# Side-chain changes in a minibinder against CcmA

Target, the heme ABC exporter ATP-binding protein CcmA from Myxococcota: MAADFEQVSVKRLVKTYGTTRALRGVSHSFCAGEITHLEGENGSGKSTLLRLMALLGRPTSGEIYFGDEPASEPQRFRAQIGYSGHEPMVYPDLSARENLDLFARFYGYRDKEERLKRLARLEELLGHGAYLGRPARTYSRGQLQRLSLGRALLHSPRLLLLDEPTNGLDREGLERLGRILDQERARGAIILLVTHDERFASAVCDRRIRIHHGKILDADAAPGP

Starting minibinder, 63 residues: MKKKVKKIIKFLKSLTKLRPITDENLEEIVDILAKAEGLNNGYKEEILKTVREYMKEEKKKER

Computed backbone of the complex, before any changes:
Amino acid sequence: MAADFEQVSVKRLVKTYGTTRALRGVSHSFCAGEITHLEGENGSGKSTLLRLMALLGRPTSGEIYFGDEPASEPQRFRAQIGYSGHEPMVYPDLSARENLDLFARFYGYRDKEERLKRLARLEELLGHGAYLGRPARTYSRGQLQRLSLGRALLHSPRLLLLDEPTNGLDREGLERLGRILDQERARGAIILLVTHDERFASAVCDRRIRIHHGKILDADAAPGP
Amino acid sequence: MKKKVKKIIKFLKSLTKLRPITDENLEEIVDILAKAEGLNNGYKEEILKTVREYMKEEKKKER
């Protein structure tokens, strides 16, 4: 896809659902090659911010910029966004490999060798086991989480938005996720991570922003240098 | 049969919110899912018509 950007900015972003003000004016810039931890209590606006940046809804007011371009024609930028939220968005009657092949075809990867290359890149995340041959409806929470992450990563997005990707993962799964996020960071992806796993976040994230009642309270600069 | 059609349509609607898809790729995906569910060509056309219409409606809302 032609869209290319080295940061995503939100400016005075507001989102209201009836009488609930989920975001009350959020401004921040997220840079290529950095993993940002979105920290805050449940209901603080973290998932709402991710969904708006994924272009899965429209802000009530404020603006989102991909580089210098406003998100006025969102289809153009969606090809460069990877999103893994609370719902896995996988087809329940297909296996993990069948789902990922389906997603690769959906994304326009018509060459079989290219699809196999992309699936091979994700093997570390998926792991091994008999479950890979069963329909996704039979998967554990962690197995579904791995598949949802695979879907979000398959097309090597410029912007990666992960809502609680650590849920359901054991220690090995967390280590595998960490290595994959390191690779995406090294590739220059812009990565936002919502997680309650503080140990994981401290190990992988470069920046932390704290959201409280729909506003940014503080934002730490990237840890050293 | 109609339950399987609705399941496929619901799934495809969710995916099209995440990423644009060409008509050619959509047809390929519908073929794969319909075969997985054992659906004939009549049901494939119903699914395609519904998803294409959904995508047109969503594009209008984004303006």

The site combines a hydrophobic surface (target M89, V90, Y91, L102, F103 and F106) with charged neighbors, including D93, R78 and R105. The binder covers it with helices 1 and 2, their connecting loop and its C-terminal tail. All structures and binding effects here are computed, and none has been tested experimentally.

Each step mutates the baseline, meaning the best binder so far.

## 1. Positions 28 and 32

The models call E to L at position 28 with I to K at position 32 a loss for binding. In helix 2, binder E28 forms a salt bridge with target R105, which leucine cannot keep. K32 still packs against target L102 and R105 but brings a positive charge close to the arginine. Both changes plausibly worsen the charge match.

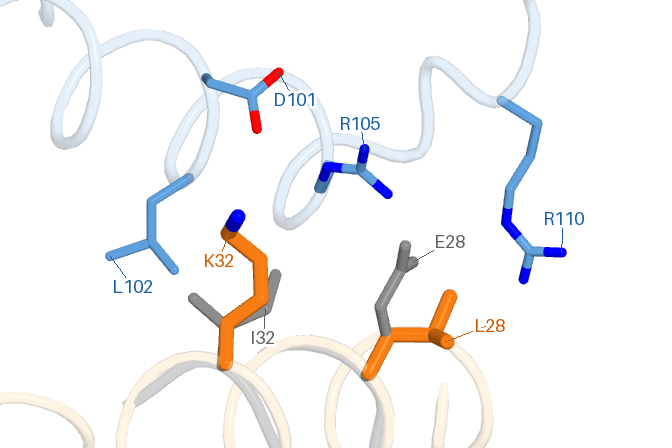
E to L at position 28 and I to K at position 32 near target L102, R105 and R110, with old side chains gray, new ones orange and target residues blue. The close-ups each come from a single predicted structure, whose polar contacts are dashed; the text goes by what most predictions agree on, which may be fewer bonds.

## 2. Positions 32 and 36

With I to V at position 32 and A to Y at position 36, predicted binding falls below the baseline. The shorter valine retains target L102 but no longer reaches R105. Binder Y36, also in helix 2, packs against target D93 and L94 and hydrogen-bonds to the D93 backbone, yet these additions bring no net benefit.

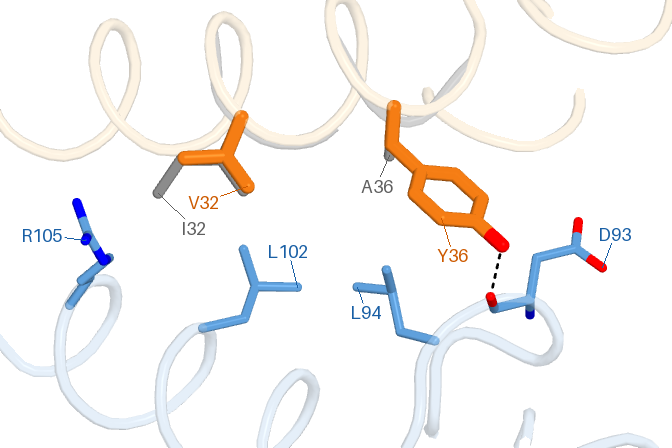
I to V at position 32 and A to Y at position 36, with target D93, L94, L102 and R105.

## 3. Positions 18 and 63

If L to K at position 18 and R to H at position 63 are introduced, binding is expected to weaken sharply. Binder L18, in helix 1, lies against target L56, Y83 and M89. Lysine loses Y83 and places a charge among nonpolar side chains. This is the likelier cause, since the binder's terminal R63 only grazes the target, although H63 loses even that contact.

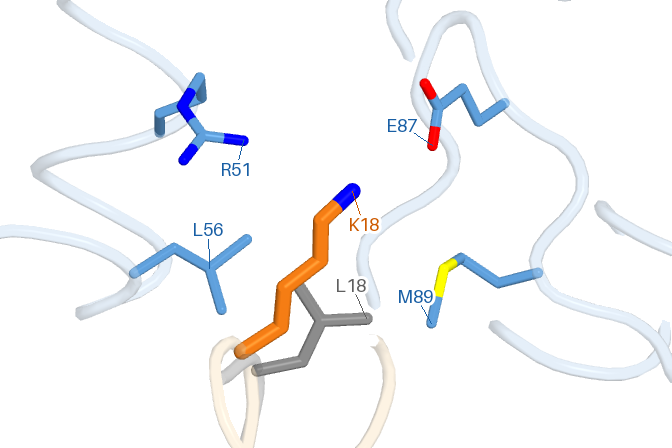
L to K at position 18, with the old binder laid onto the new pose, near target L56 and M89.

## 4. Positions 11 and 15

The binder with F to V at position 11 and L to G at position 15 is a far weaker predicted hit than the baseline. Binder F11 contacts target V90, Y91, L102 and F103, while L15 contacts F103 and F106. The mutant cannot be placed reliably, so its contacts are unknown. Both mutations remove hydrophobic bulk, and glycine may also destabilize helix 1.

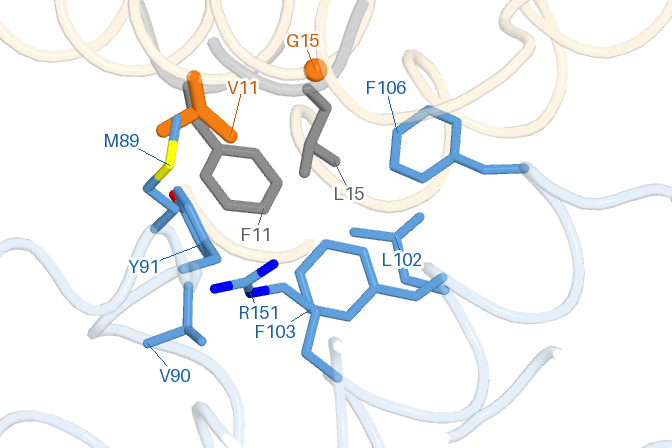
F to V at position 11 and L to G at position 15, with target Y91, L102, F103 and F106.

## 5. Positions 28 and 37

Introduced into the baseline, E to D at position 28 and E to I at position 37 produce a large predicted loss in binding. Binder D28 pairs with target R110 instead of R105. Further along helix 2, I37 cannot replace the glutamate's hydrogen bond to target Y91 and hardly meets the ring. Binder K7 also stops packing against it, suggesting a loosened grip on this tyrosine.

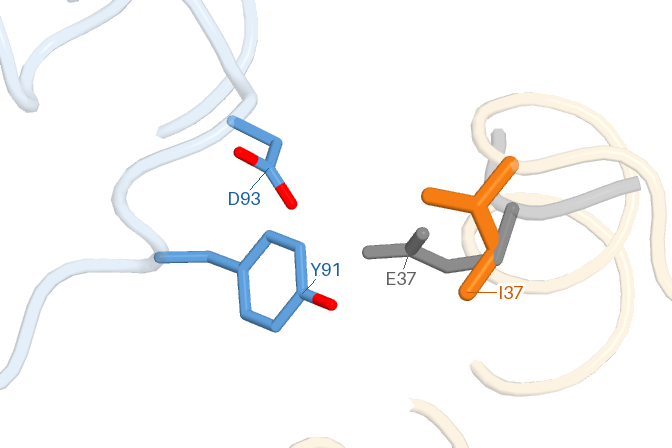
E to I at position 37, with target Y91 and D93.

## 6. Positions 7 and 62

The models call K to Q at position 7 with E to D at position 62 a gain for binding. In helix 1, glutamine trades the lysine's salt bridge with target D93 for hydrogen bonds to Y91 and D93, and adds packing against P92. Binder K4 takes over the salt bridge. In the tail, D62 keeps the glutamate's contacts with target P74 and R78, so the richer network around Q7 is the more plausible explanation. This design becomes the baseline.

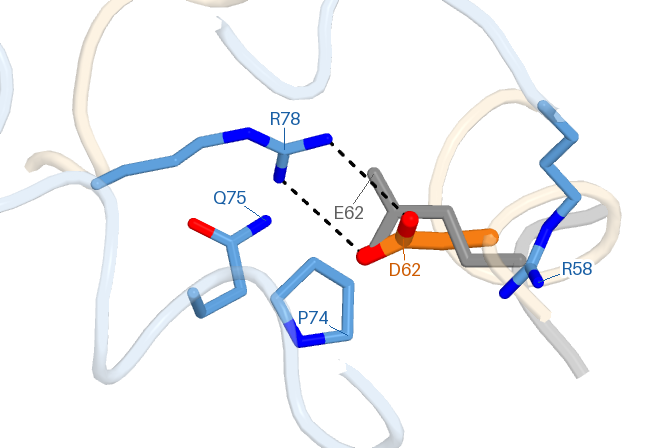
E to D at position 62, with target R58, P74, Q75 and R78.

## 7. Positions 15 and 62

With L to R at position 15 and D to F at position 62, predicted binding drops far below the baseline. Binder R15 contacts target M89, F103 and F106, but a charged group is probably costly in this hydrophobic patch. Binder F62 rests against target R58 and P74 and forfeits the salt bridge with R78. Either mutation could contribute.

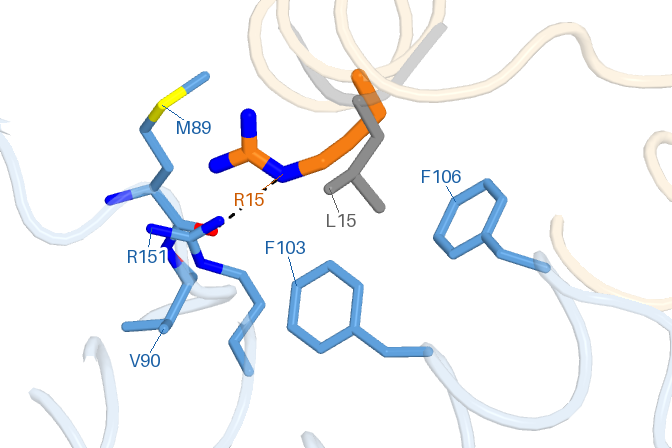
L to R at position 15, with target M89, F103 and F106.

## 8. Positions 28 and 62

If E to D at position 28 and D to E at position 62 are introduced, binding is expected to stay about the same. Binder E62 preserves the contacts with target P74 and R78, whereas D28 loses its hold on R105. This tolerance points toward I37 as the main liability in step 5, and toward Q7 as the benefit in step 6, although neither is tested alone.

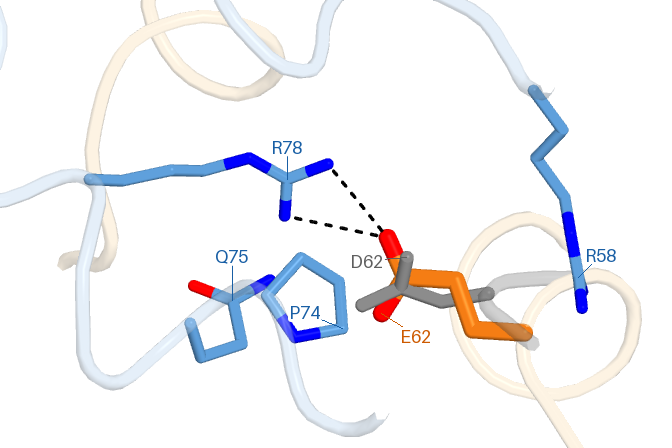
D to E at position 62, with target P74 and R78.

## 9. Positions 11 and 61

The binder with F to L at position 11 and K to R at position 61 is a predicted hit comparable to the baseline. Leucine keeps target V90 and Y91, gives up L102 and F103, and picks up M89. Binder L12 gains contact with target F106, and R61 in helix 3 makes a backbone hydrogen bond with target R58. These additions may compensate for the smaller side chain.

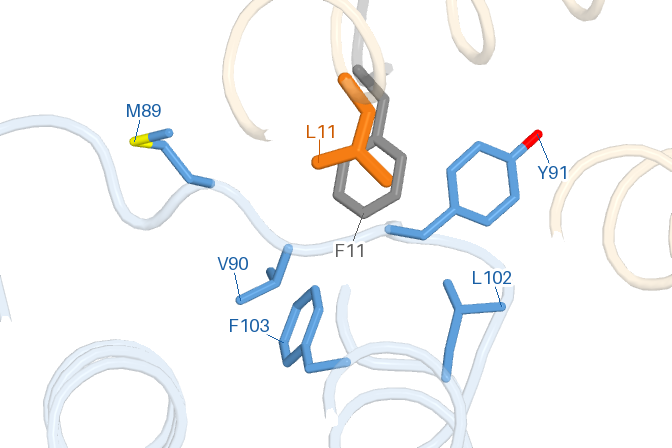
F to L at position 11, with target M89, V90, Y91, L102 and F103.

## 10. Positions 19 and 29

Introduced into the baseline, R to K at position 19 and I to L at position 29 produce a predicted gain in binding. In the connecting loop, lysine keeps the arginine's packing against target A79 and Y107, adds R78 and F106, and hydrogen-bonds to the backbone of F106 instead of A79. In helix 2, L29 retains target L102 and F106 but releases R105.

Binder L18 also reaches F106, and N25 bonds to the target R105 backbone. A better fit around F106 may explain the gain, though the mutations cannot be credited separately. Both are carried forward in the new baseline.

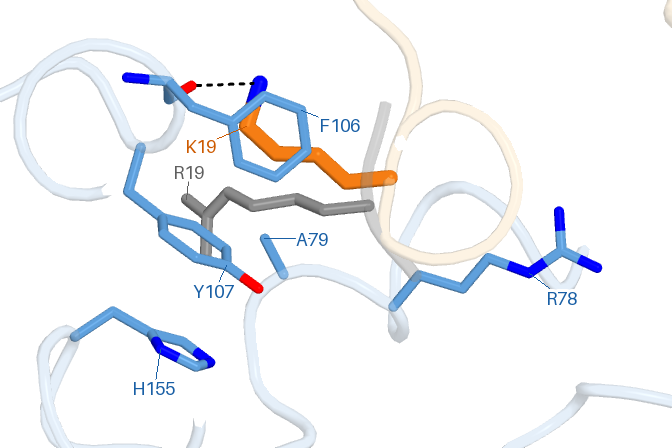
R to K at position 19, with target R78, A79, F106 and Y107.

## 11. Positions 36 and 61

The models call A to K at position 36 with K to A at position 61 neutral for binding. Binder A36 only brushes target L94, whereas lysine packs against it and forms a salt bridge with E98. Binder A61 loses a marginal contact with target R58. The new charge pair may be too exposed to water to add much.

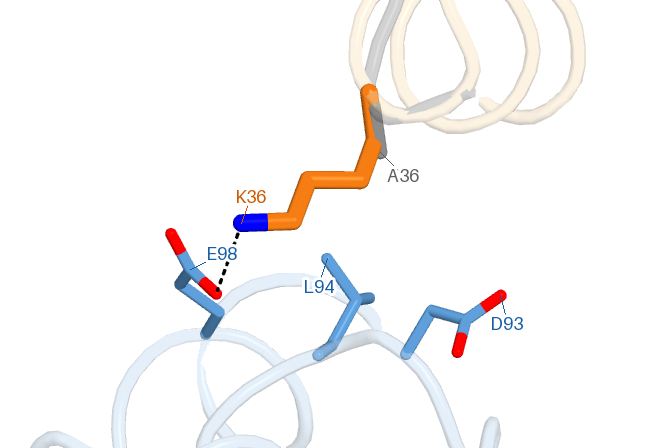
A to K at position 36, with target D93, L94 and E98.

## 12. Positions 4 and 37

With K to L at position 4 and E to D at position 37, predicted binding falls below the baseline. Binder L4 cannot maintain the salt bridge with target D93. Binder D37 keeps the hydrogen bond to target Y91 and, like glutamate, sits near the negative D93. Removing the positive charge beside these acids is the likelier cause, although binder K19 also loses packing against target R78 and A79.

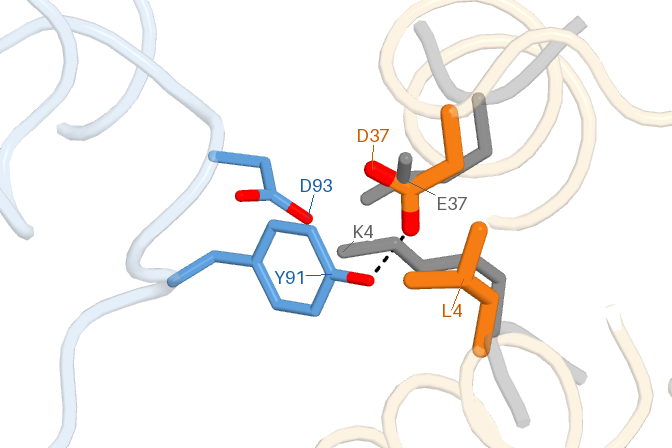
K to L at position 4 and E to D at position 37, with target Y91 and D93.

## 13. Positions 10 and 15

If K to N at position 10 and L to I at position 15 are introduced, binding is expected to change little. Neither residue at binder position 10 contacts the target consistently. Isoleucine preserves the packing against target F103 and F106, apparently supplying the nonpolar bulk that suits this position.

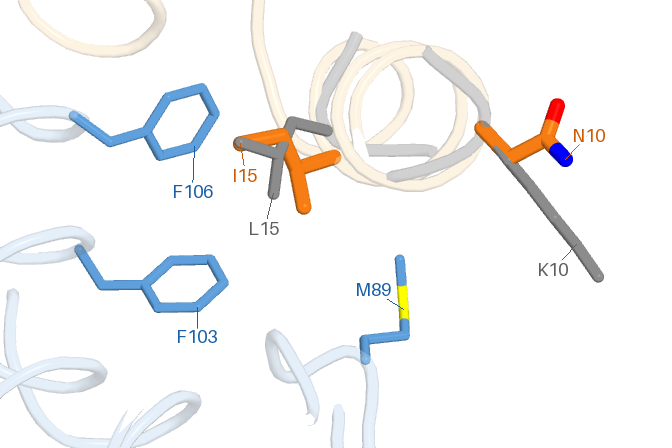
K to N at position 10 and L to I at position 15, with target M89, F103 and F106.

## 14. Positions 15 and 25

The binder with L to I at position 15 and N to Q at position 25 is a predicted hit on a par with the baseline. Binder I15 again fits against target F103 and F106. In helix 2, Q25 loses the asparagine's hydrogen bond to the target R105 backbone and its packing against F106, so these contacts appear dispensable.

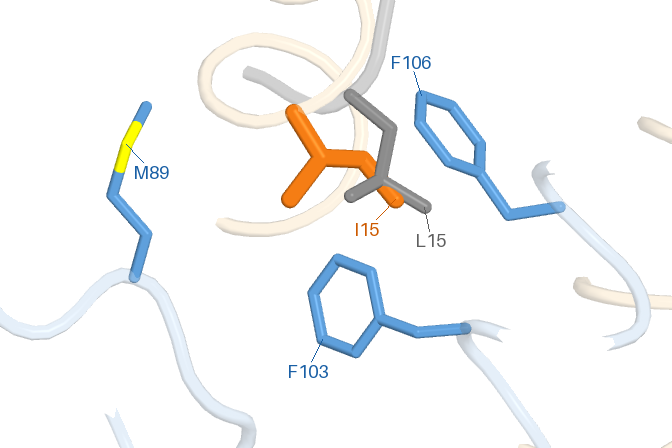
L to I at position 15, with target M89, F103 and F106.

## 15. Positions 25 and 28

Introduced into the baseline, N to Q at position 25 and E to D at position 28 produce no net change in predicted binding. Binder Q25 again only skims the target. D28 packs less than glutamate but here keeps the salt bridge with target R105, suggesting that either acid serves.

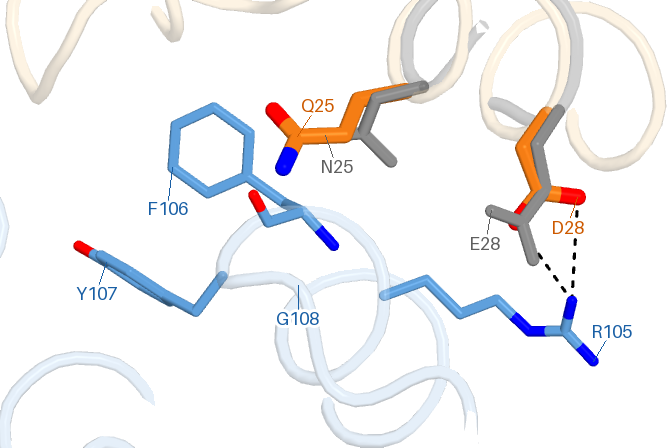
N to Q at position 25 and E to D at position 28, with target R105 and F106.

## 16. Positions 36 and 41

The models call A to K at position 36 with N to E at position 41 neutral for binding. Binder K36 again reaches target L94 and E98, while position 41, in helix 3, remains off the interface. As in step 11, the added salt bridge yields no evident advantage.

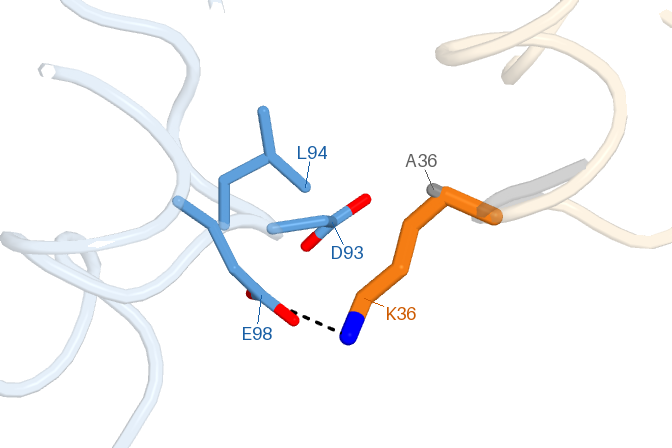
A to K at position 36, with target L94 and E98.

## 17. Positions 17 and 63

With K to Q at position 17 and R to D at position 63, predicted binding is level with the baseline. Lysine and glutamine at binder position 17 both merely graze target L56 and R78. Position 63 has no lasting contact with either charge, and its tolerance supports attributing the loss in step 3 mainly to K18.

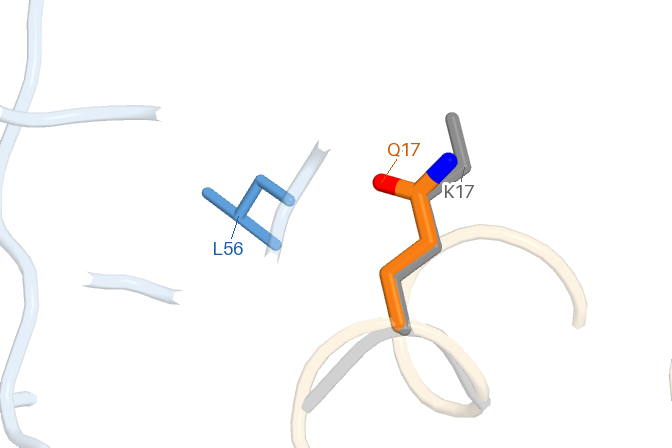
K to Q at position 17, with target L56.

## 18. Positions 25 and 28

If N to H at position 25 and E to K at position 28 are introduced, binding is expected to weaken sharply. Binder H25 loses the hydrogen bond to the target R105 backbone, and K28 replaces attraction to that arginine with repulsion. Since Q25 loses the same bond harmlessly, charge reversal is the stronger suspect, although histidine may contribute.

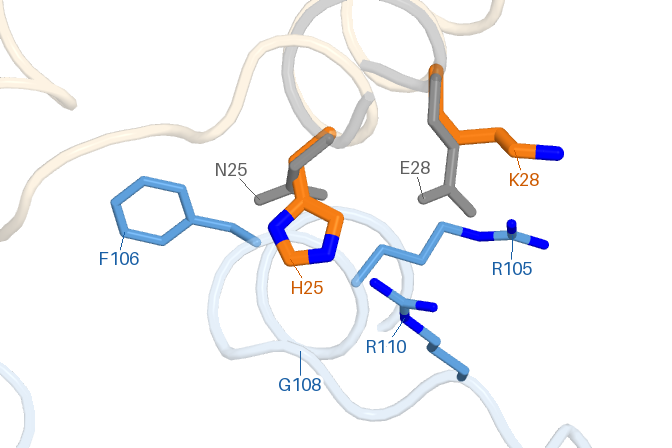
N to H at position 25 and E to K at position 28, with target R105, F106 and R110.

## Final design and site preferences

The best design overall comes from step 10: MKKKVKQIIKFLKSLTKLKPITDENLEELVDILAKAEGLNNGYKEEILKTVREYMKEEKKKDR

It carries K to Q at position 7, R to K at position 19, I to L at position 29 and E to D at position 62. Its modeled interface is confident, and it is predicted to bind better than the starting binder.

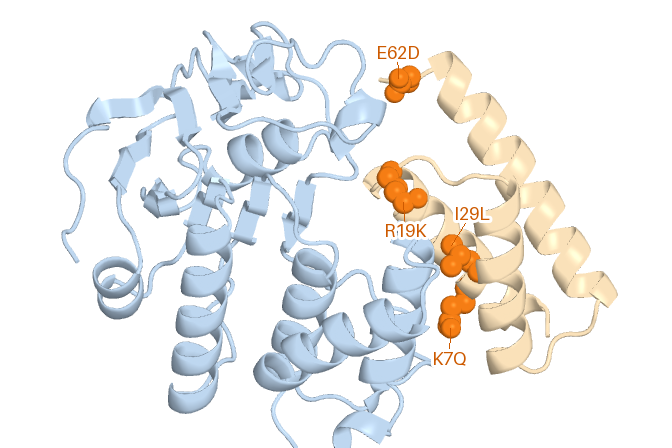
The final complex, with the target pale blue, the binder pale orange and side chains that differ from the start as orange spheres.

The predictions favor a hydrophobic center, with binder I8, F11, L15, L18, I21, L29, I32 and L33 covering the target surface from M89 to F106. Leucine is tolerated at position 11 and isoleucine at 15. Designs that put a positive charge at 15, 18 or 32, or shrink 11 and 15 together, fare poorly.

Around this center, the models favor binder K4, Q7 and a hydrogen-bonding acid at 37 for target Y91 and D93, and K19 beside target F106 and Y107. They also favor an acid at binder position 28 facing target R105, and another at 62, which in the final model pairs with target R58 and hydrogen-bonds to Q75. Hydrophobic replacements at 4, 28, 37 and 62, and lysine at 28, appear only in designs predicted to bind less well. Because mutations come in pairs, these individual preferences remain inferences.